Side-chain replacements in a minibinder against a Bifidobacterium DivIVA domain-containing protein

The surface covered by the binder on the DivIVA domain-containing protein of Bifidobacterium was part helix and part loop. The helical part presented acidic side chains, while the loops offered exposed backbone, aromatic rings and charges of both signs. All structures and outcomes described here were computed, and none was measured.

The target sequence was: MDTLTAEKVRNQVFKLTFFNEGYRIDDVDSLLDKIAESLAAWETHHPESVTVTSDMLVPSQLPVARFRETYNKESVDAFIEEAREALAFYENYRYR

The starting minibinder, 91 residues long, was: SKGYEKMGRRAKLRLKQLFEKLDEMGEEYGDDMKKKVKRAKKAHNLLVDGKVEAAKKIYLEIKEEIKDDPKLEKPKELFKIFLEHKIEEAQ

The binder's second helix lay along target residues Val9 to Phe18 and reached Asp29 and Asp33. Its fifth helix faced target Phe18, Phe19 and the loop from Phe67 to Glu69. Each mutant was made from, and compared with, the best design so far, called the baseline.

F82V against the baseline gave a large predicted advantage to the mutant. In the binder's fifth helix, Phe82 had made no steady contact with the target, whereas Val82 rested against target Phe18. The compact hydrophobic side chain probably fitted beside that ring more easily than a second ring could. F82V was carried forward.

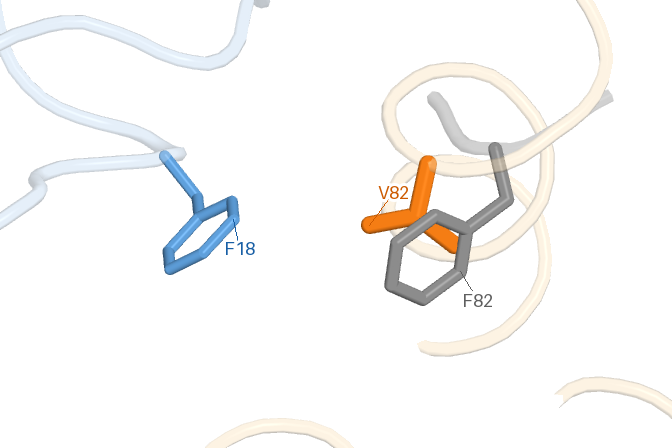
F82V beside target Phe18, with the old side chain gray, the new one orange and the target blue. In every panel, a dashed line is a polar contact in that particular model; the description keeps to bonds found in a majority of the models.

With K86Y in place, predicted binding was far weaker than for the baseline. Binder Lys86 had formed a salt bridge with target Glu69, which tyrosine reduced to a hydrogen bond. Despite some new contacts elsewhere, binder Ile81 also lost its packing against target Phe18 and Phe67. The charge pair may have helped to seat the fifth helix, and Lys86 was retained.

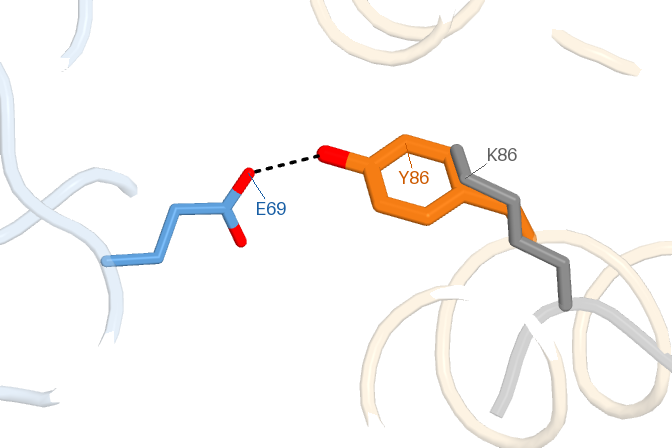
K86Y and target Glu69, with the old binder laid onto the new pose.

Computationally, the binder carrying R10E bound far less favorably than the baseline. Arg10, in the binder's second helix, had formed salt bridges with target Asp29 and Asp33 and hydrogen bonds to the target backbone. The mutant could not be placed reliably, presumably because glutamate brought negative charge to an acidic patch and could not donate those bonds. Arg10 stayed.

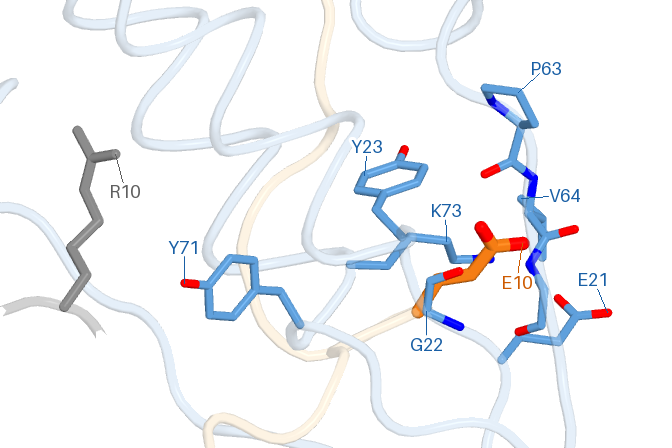
R10E laid onto the earlier pose, with target residues including Glu21, Tyr23, Tyr71 and Lys73.

The replacements K74R/I81K were made together, and the outcome was a large decline in predicted binding. Binder Lys74 had only grazed target Phe19, but Ile81 had nestled among target Phe18, Phe19 and Phe67. No dependable complex emerged for the mutant. Burying a charge among those rings was the likelier cause, although neither replacement was tested alone. Both were discarded.

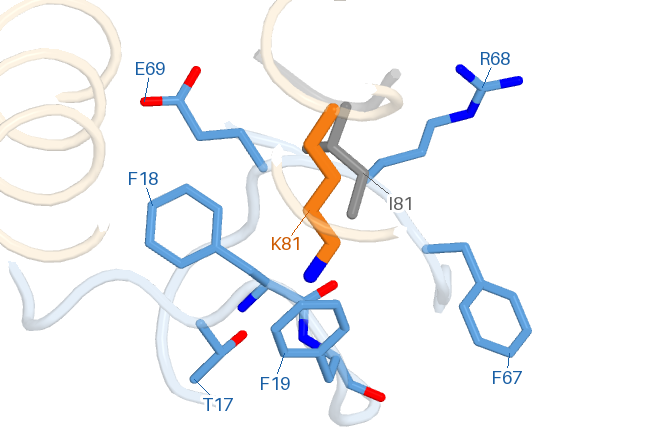
I81K laid onto the earlier pose, among target Phe18, Phe19, Phe67, Arg68 and Glu69.

In this model, R9Y/R14W appeared to leave the binder much worse at binding. Binder position 9 touched target Asn11 before and after. Binder Arg14, however, had paired with target Asp29, hydrogen-bonded to Tyr71 and lain against Leu16 and Ile25, and tryptophan kept only the Ile25 contact. Losing arginine's combination of a long nonpolar stem and a charged tip plausibly explained the result, and the pair was dropped.

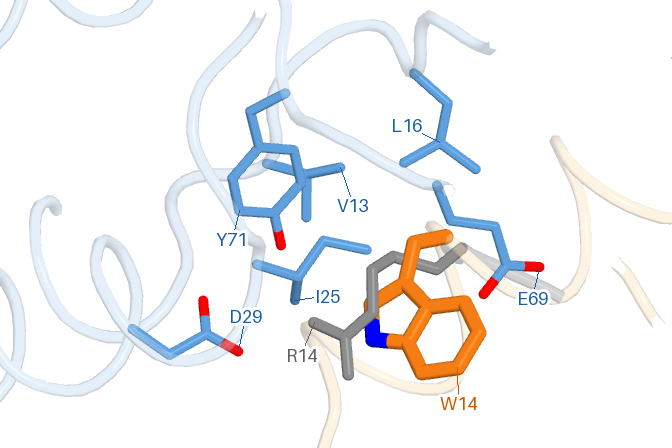
R14W with target Leu16, Ile25, Asp29 and Tyr71.

By the model's reckoning, the Q17K mutant was a far weaker binder than the baseline. Gln17, in the binder's second helix, had hydrogen-bonded to the backbone of target Phe14 and Leu16. An amide can both donate and accept hydrogen bonds, while lysine can only donate, which may be why the mutant found no convincing position. Gln17 was kept.

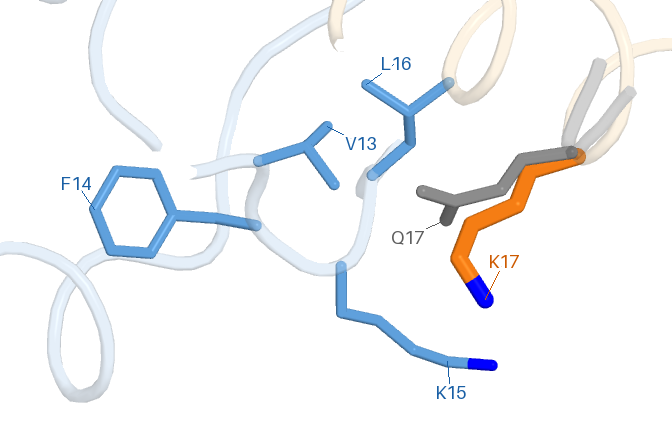
Q17K laid onto the earlier pose, beside target Val13 to Leu16.

R14T/H85E against the baseline gave a large predicted advantage to the baseline, which stood. The mutant's placement was uncertain, so only the old contacts offered clues. Threonine was probably too short to reach target Asp29 and Tyr71 as binder Arg14 had, and glutamate replaced a histidine that had hydrogen-bonded to target Arg68. The two effects could not be separated.

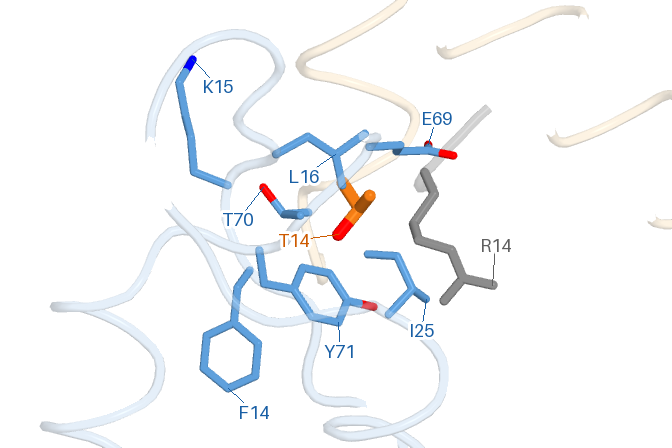
R14T laid onto the earlier pose, near target Leu16, Ile25, Glu69 and Tyr71.

With R9Y/L13K in place, predicted binding was stronger than for the baseline. Binder Tyr9 and Lys13 lay against target Asn11 and Val13, respectively, just as their predecessors had; lysine's methylene chain can supply packing much as leucine does. Nearby, binder Arg10 gained contact with target Val13 but lost a hydrogen bond to the Gln12 backbone. These shifts did not clearly explain the gain. Both replacements entered the baseline.

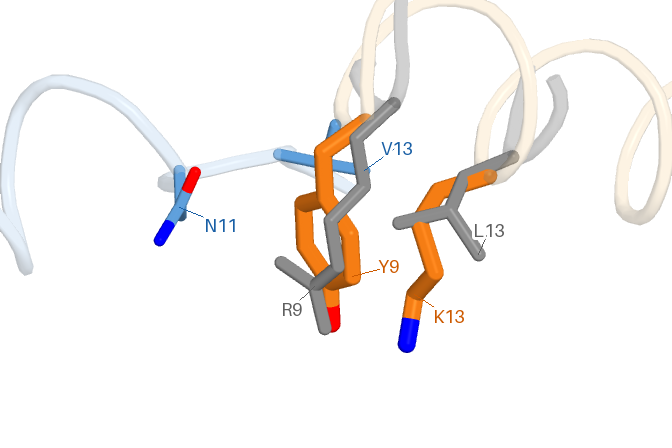
R9Y/L13K with target Asn11 and Val13.

Computationally, the binder carrying Q17S/L18K bound much less favorably than the new baseline. It had no well-defined position on the target. Serine probably could not span the distance to the target backbone that binder Gln17 had bridged, while lysine put a charge where binder Leu18 had brushed target Leu16 and Phe18. Either could have contributed, and neither was kept.

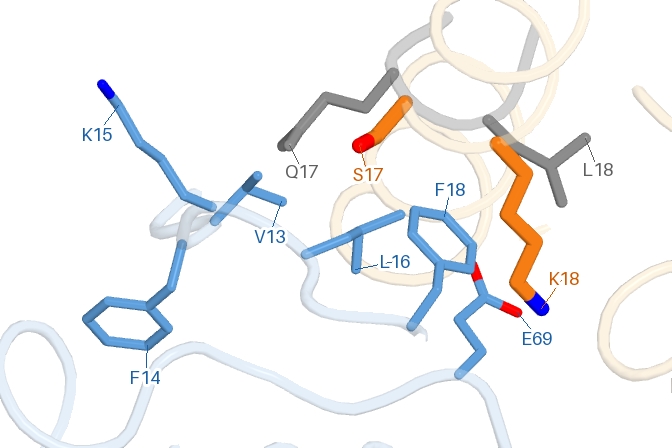
Q17S/L18K laid onto the earlier pose, near target Phe14, Leu16, Phe18 and Glu69.

The replacement Y9M was made next, with essentially no change in predicted binding. Methionine only skimmed target Asn11, where tyrosine had packed, and binder Lys13 gained a hydrogen bond to that residue's backbone. An aromatic ring thus seemed dispensable here, but the baseline kept Tyr9.

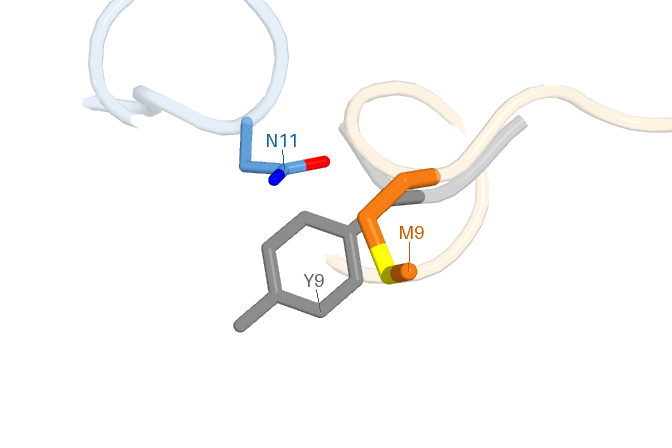
Y9M beside target Asn11.

In this model, K21Q/E77D appeared to weaken binding greatly. Binder Lys21 had lain across target Phe18 and Phe19, whereas glutamine reached only Phe18. Binder Asp77 still touched Phe19, as glutamate had. The shorter polar side chains may have covered the rings less well, though the modest contact changes hardly accounted for so large an effect. The pair was set aside.

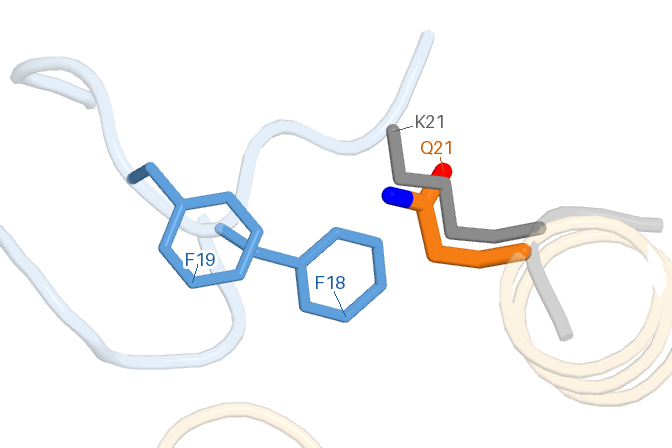
K21Q with target Phe18 and Phe19.

By the model's reckoning, the R10H/L78Y mutant was a much weaker binder than the baseline. No trustworthy arrangement of the complex was obtained. Histidine, short and mostly uncharged, was unlikely to preserve binder Arg10's salt bridges with target Asp29 and Asp33. Tyrosine may also have crowded target Phe18 and Phe19, where binder Leu78 had fitted. The baseline was unchanged.

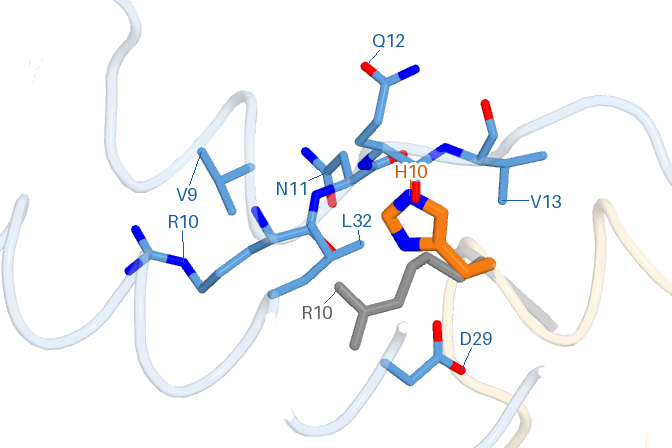
R10H laid onto the earlier pose, with target Val9 to Val13, Asp29 and Leu32.

L18V/E77L against the baseline gave the predicted advantage to the mutant. Binder Val18 packed against target Phe18, which leucine had scarcely reached, and Leu77 kept glutamate's contact with target Phe19 while adding Phe67. Binder Gln17 also met target Lys15, and binder Val82 renewed its contact with Phe18. Better nonpolar coverage of the aromatic cluster was a reasonable explanation, and the replacements were carried forward together.

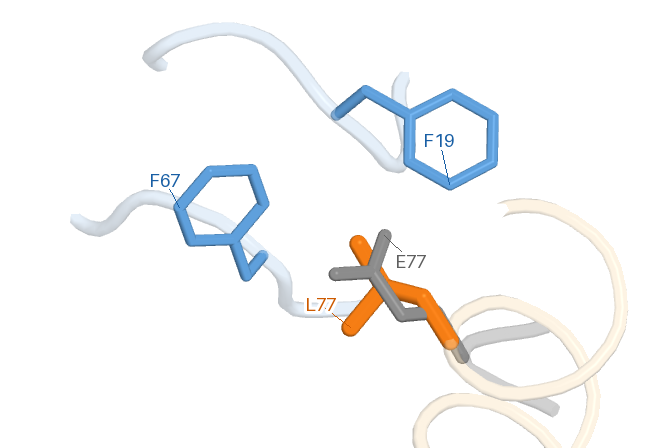
E77L with target Phe19 and Phe67.

With R14P/K86Y in place, modelled binding was far weaker than for this baseline. The mutant could not be positioned with confidence. Proline removed the arginine that had engaged target Asp29 and Tyr71, and probably distorted the second helix as well. K86Y, already unfavorable alone, removed the charge that had paired with target Glu69. Both were rejected.

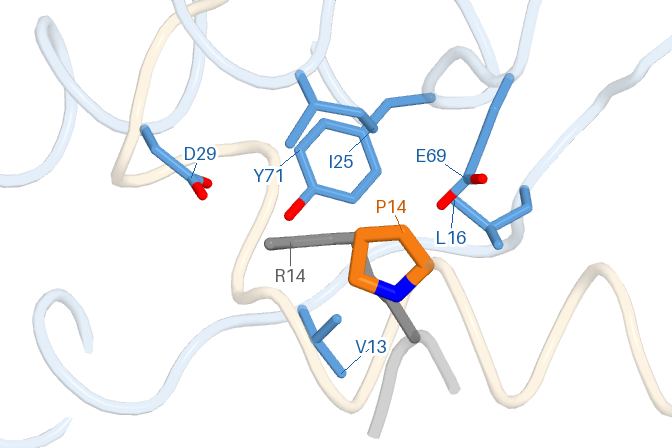
R14P laid onto the earlier pose, near target Leu16, Ile25, Asp29 and Tyr71.

Computationally, the binder carrying H85Q bound comparably to the baseline. Binder His85 had packed against target Arg68 and hydrogen-bonded to it. Glutamine preserved the packing and bonded instead to the backbone of target Phe67, so one polar contact apparently compensated for the other. His85 remained.

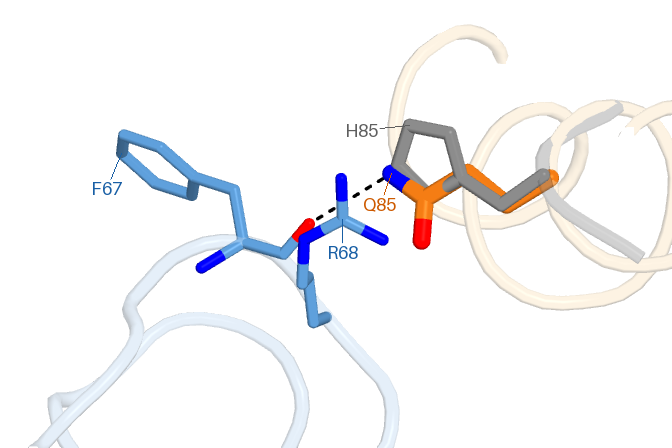
H85Q with target Phe67 and Arg68.

The binder then received Y9T, and predicted binding stayed about the same. Threonine lay against target Asn11 as tyrosine had, suggesting that this contact demanded little of side-chain size. The replacement was not adopted.

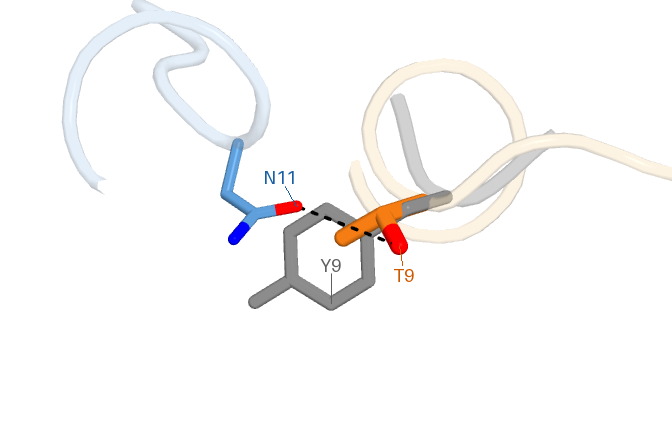
Y9T beside target Asn11.

In this model, K74M/K86L appeared to leave the binder far worse at binding. Binder Met74 maintained lysine's contact with target Phe19, but Leu86 lost the salt bridge to target Glu69 and found no lasting partner. Binder Arg14 now paired with Glu69 and gave up its hydrogen bond to target Tyr71. Given the K86Y result, loss of Lys86 was the likelier cause. Both lysines were retained.

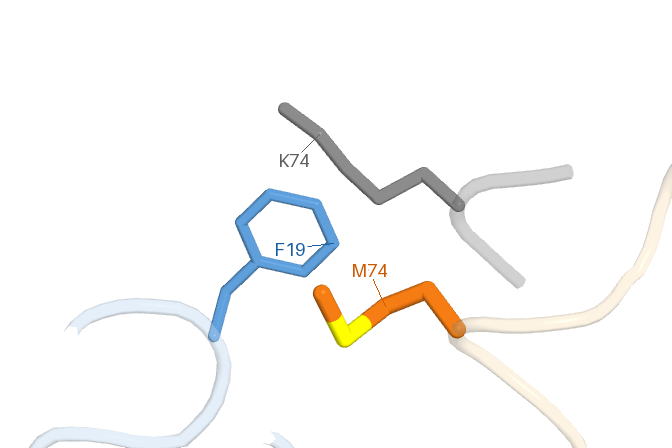
K74M beside target Phe19.

By the model's reckoning, the Q17R/H85N mutant was a far weaker binder than the baseline. Binder Arg17 still touched target Leu16 but lacked glutamine's hydrogen bonds to the Phe14 and Leu16 backbone. Binder Asn85 hardly reached target Arg68. Both helices thus lost polar contacts that probably depended on side-chain length and geometry, and the pair was discarded.

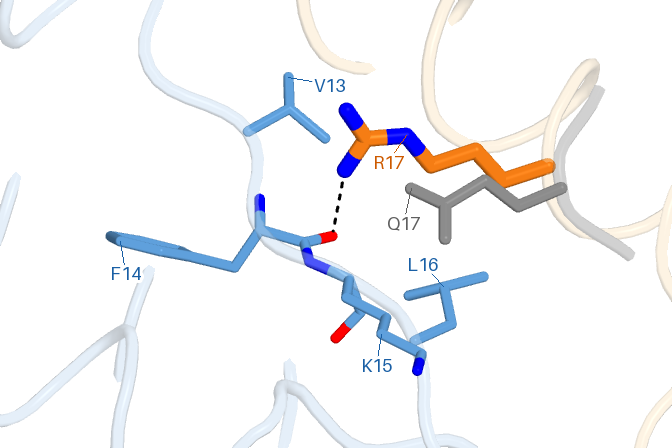
Q17R beside target Val13 to Leu16.

Y9V/H85Q against the baseline was a predicted tie. Binder Val9 kept the contact with target Asn11, whose backbone gained a hydrogen bond from binder Lys13. Gln85 of the binder again lay against target Arg68 and bonded to the Phe67 backbone. This agreed with the tolerance seen at each position separately, and the baseline stood.

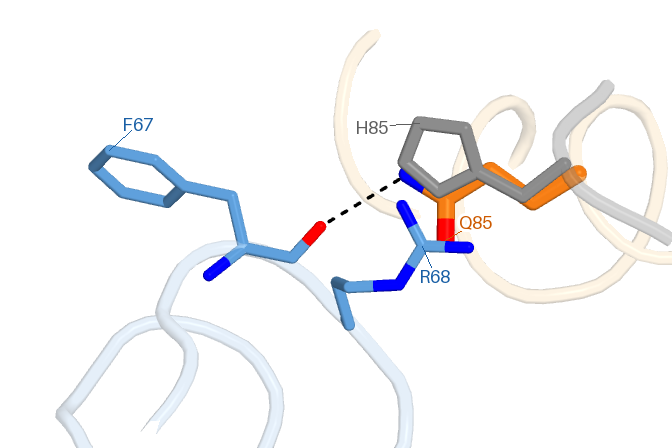
H85Q in the double mutant, with target Phe67 and Arg68.

The best design overall therefore carried R9Y/L13K/L18V/E77L/F82V. Its interface was modelled with confidence, and it was predicted to bind far better than the starting design.

Its sequence was: SKGYEKMGYRAKKRLKQVFEKLDEMGEEYGDDMKKKVKRAKKAHNLLVDGKVEAAKKIYLEIKEEIKDDPKLEKPKLLFKIVLEHKIEEAQ

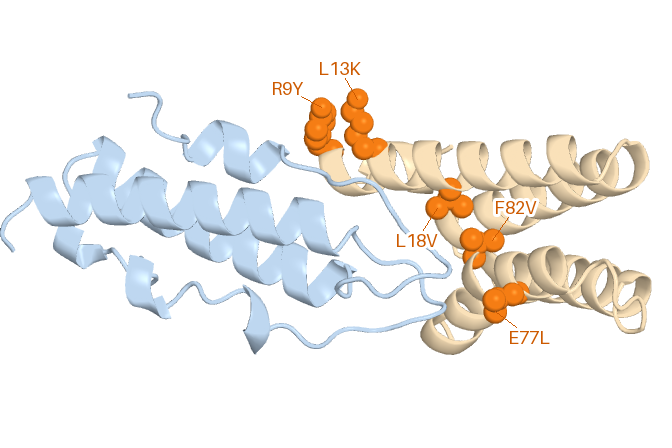
The whole final complex, with the target pale blue, the binder pale orange and the side chains that differ from the start as orange spheres.

The predictions favored a binder with precise polar contacts on its second helix: Arg10 for target Asp29 and Asp33, Arg14 for target Asp29 and Tyr71, and Gln17 for the backbone of target Phe14 and Leu16. The case for Arg14 was less direct, since it was only ever replaced alongside another residue. On the fifth helix, they favored Lys86 opposite target Glu69, and either histidine or glutamine at position 85 against target Arg68.

Around target Phe18, Phe19 and Phe67, the predictions favored aliphatic side chains, namely binder Val18, Leu77, Leu78, Ile81 and Val82, bordered by the long chains of Lys21 and Lys74. Binder position 9 accepted tyrosine, methionine, threonine or valine, with Lys13 nearby against target Val13. The changes to avoid were reversing the charge at binder position 10, removing it at 86 and giving up the amide at 17. On the weaker evidence of paired replacements, the predictions also discouraged replacing Arg14 and placing new charges, bulky rings or shorter polar side chains against the target's aromatic cluster.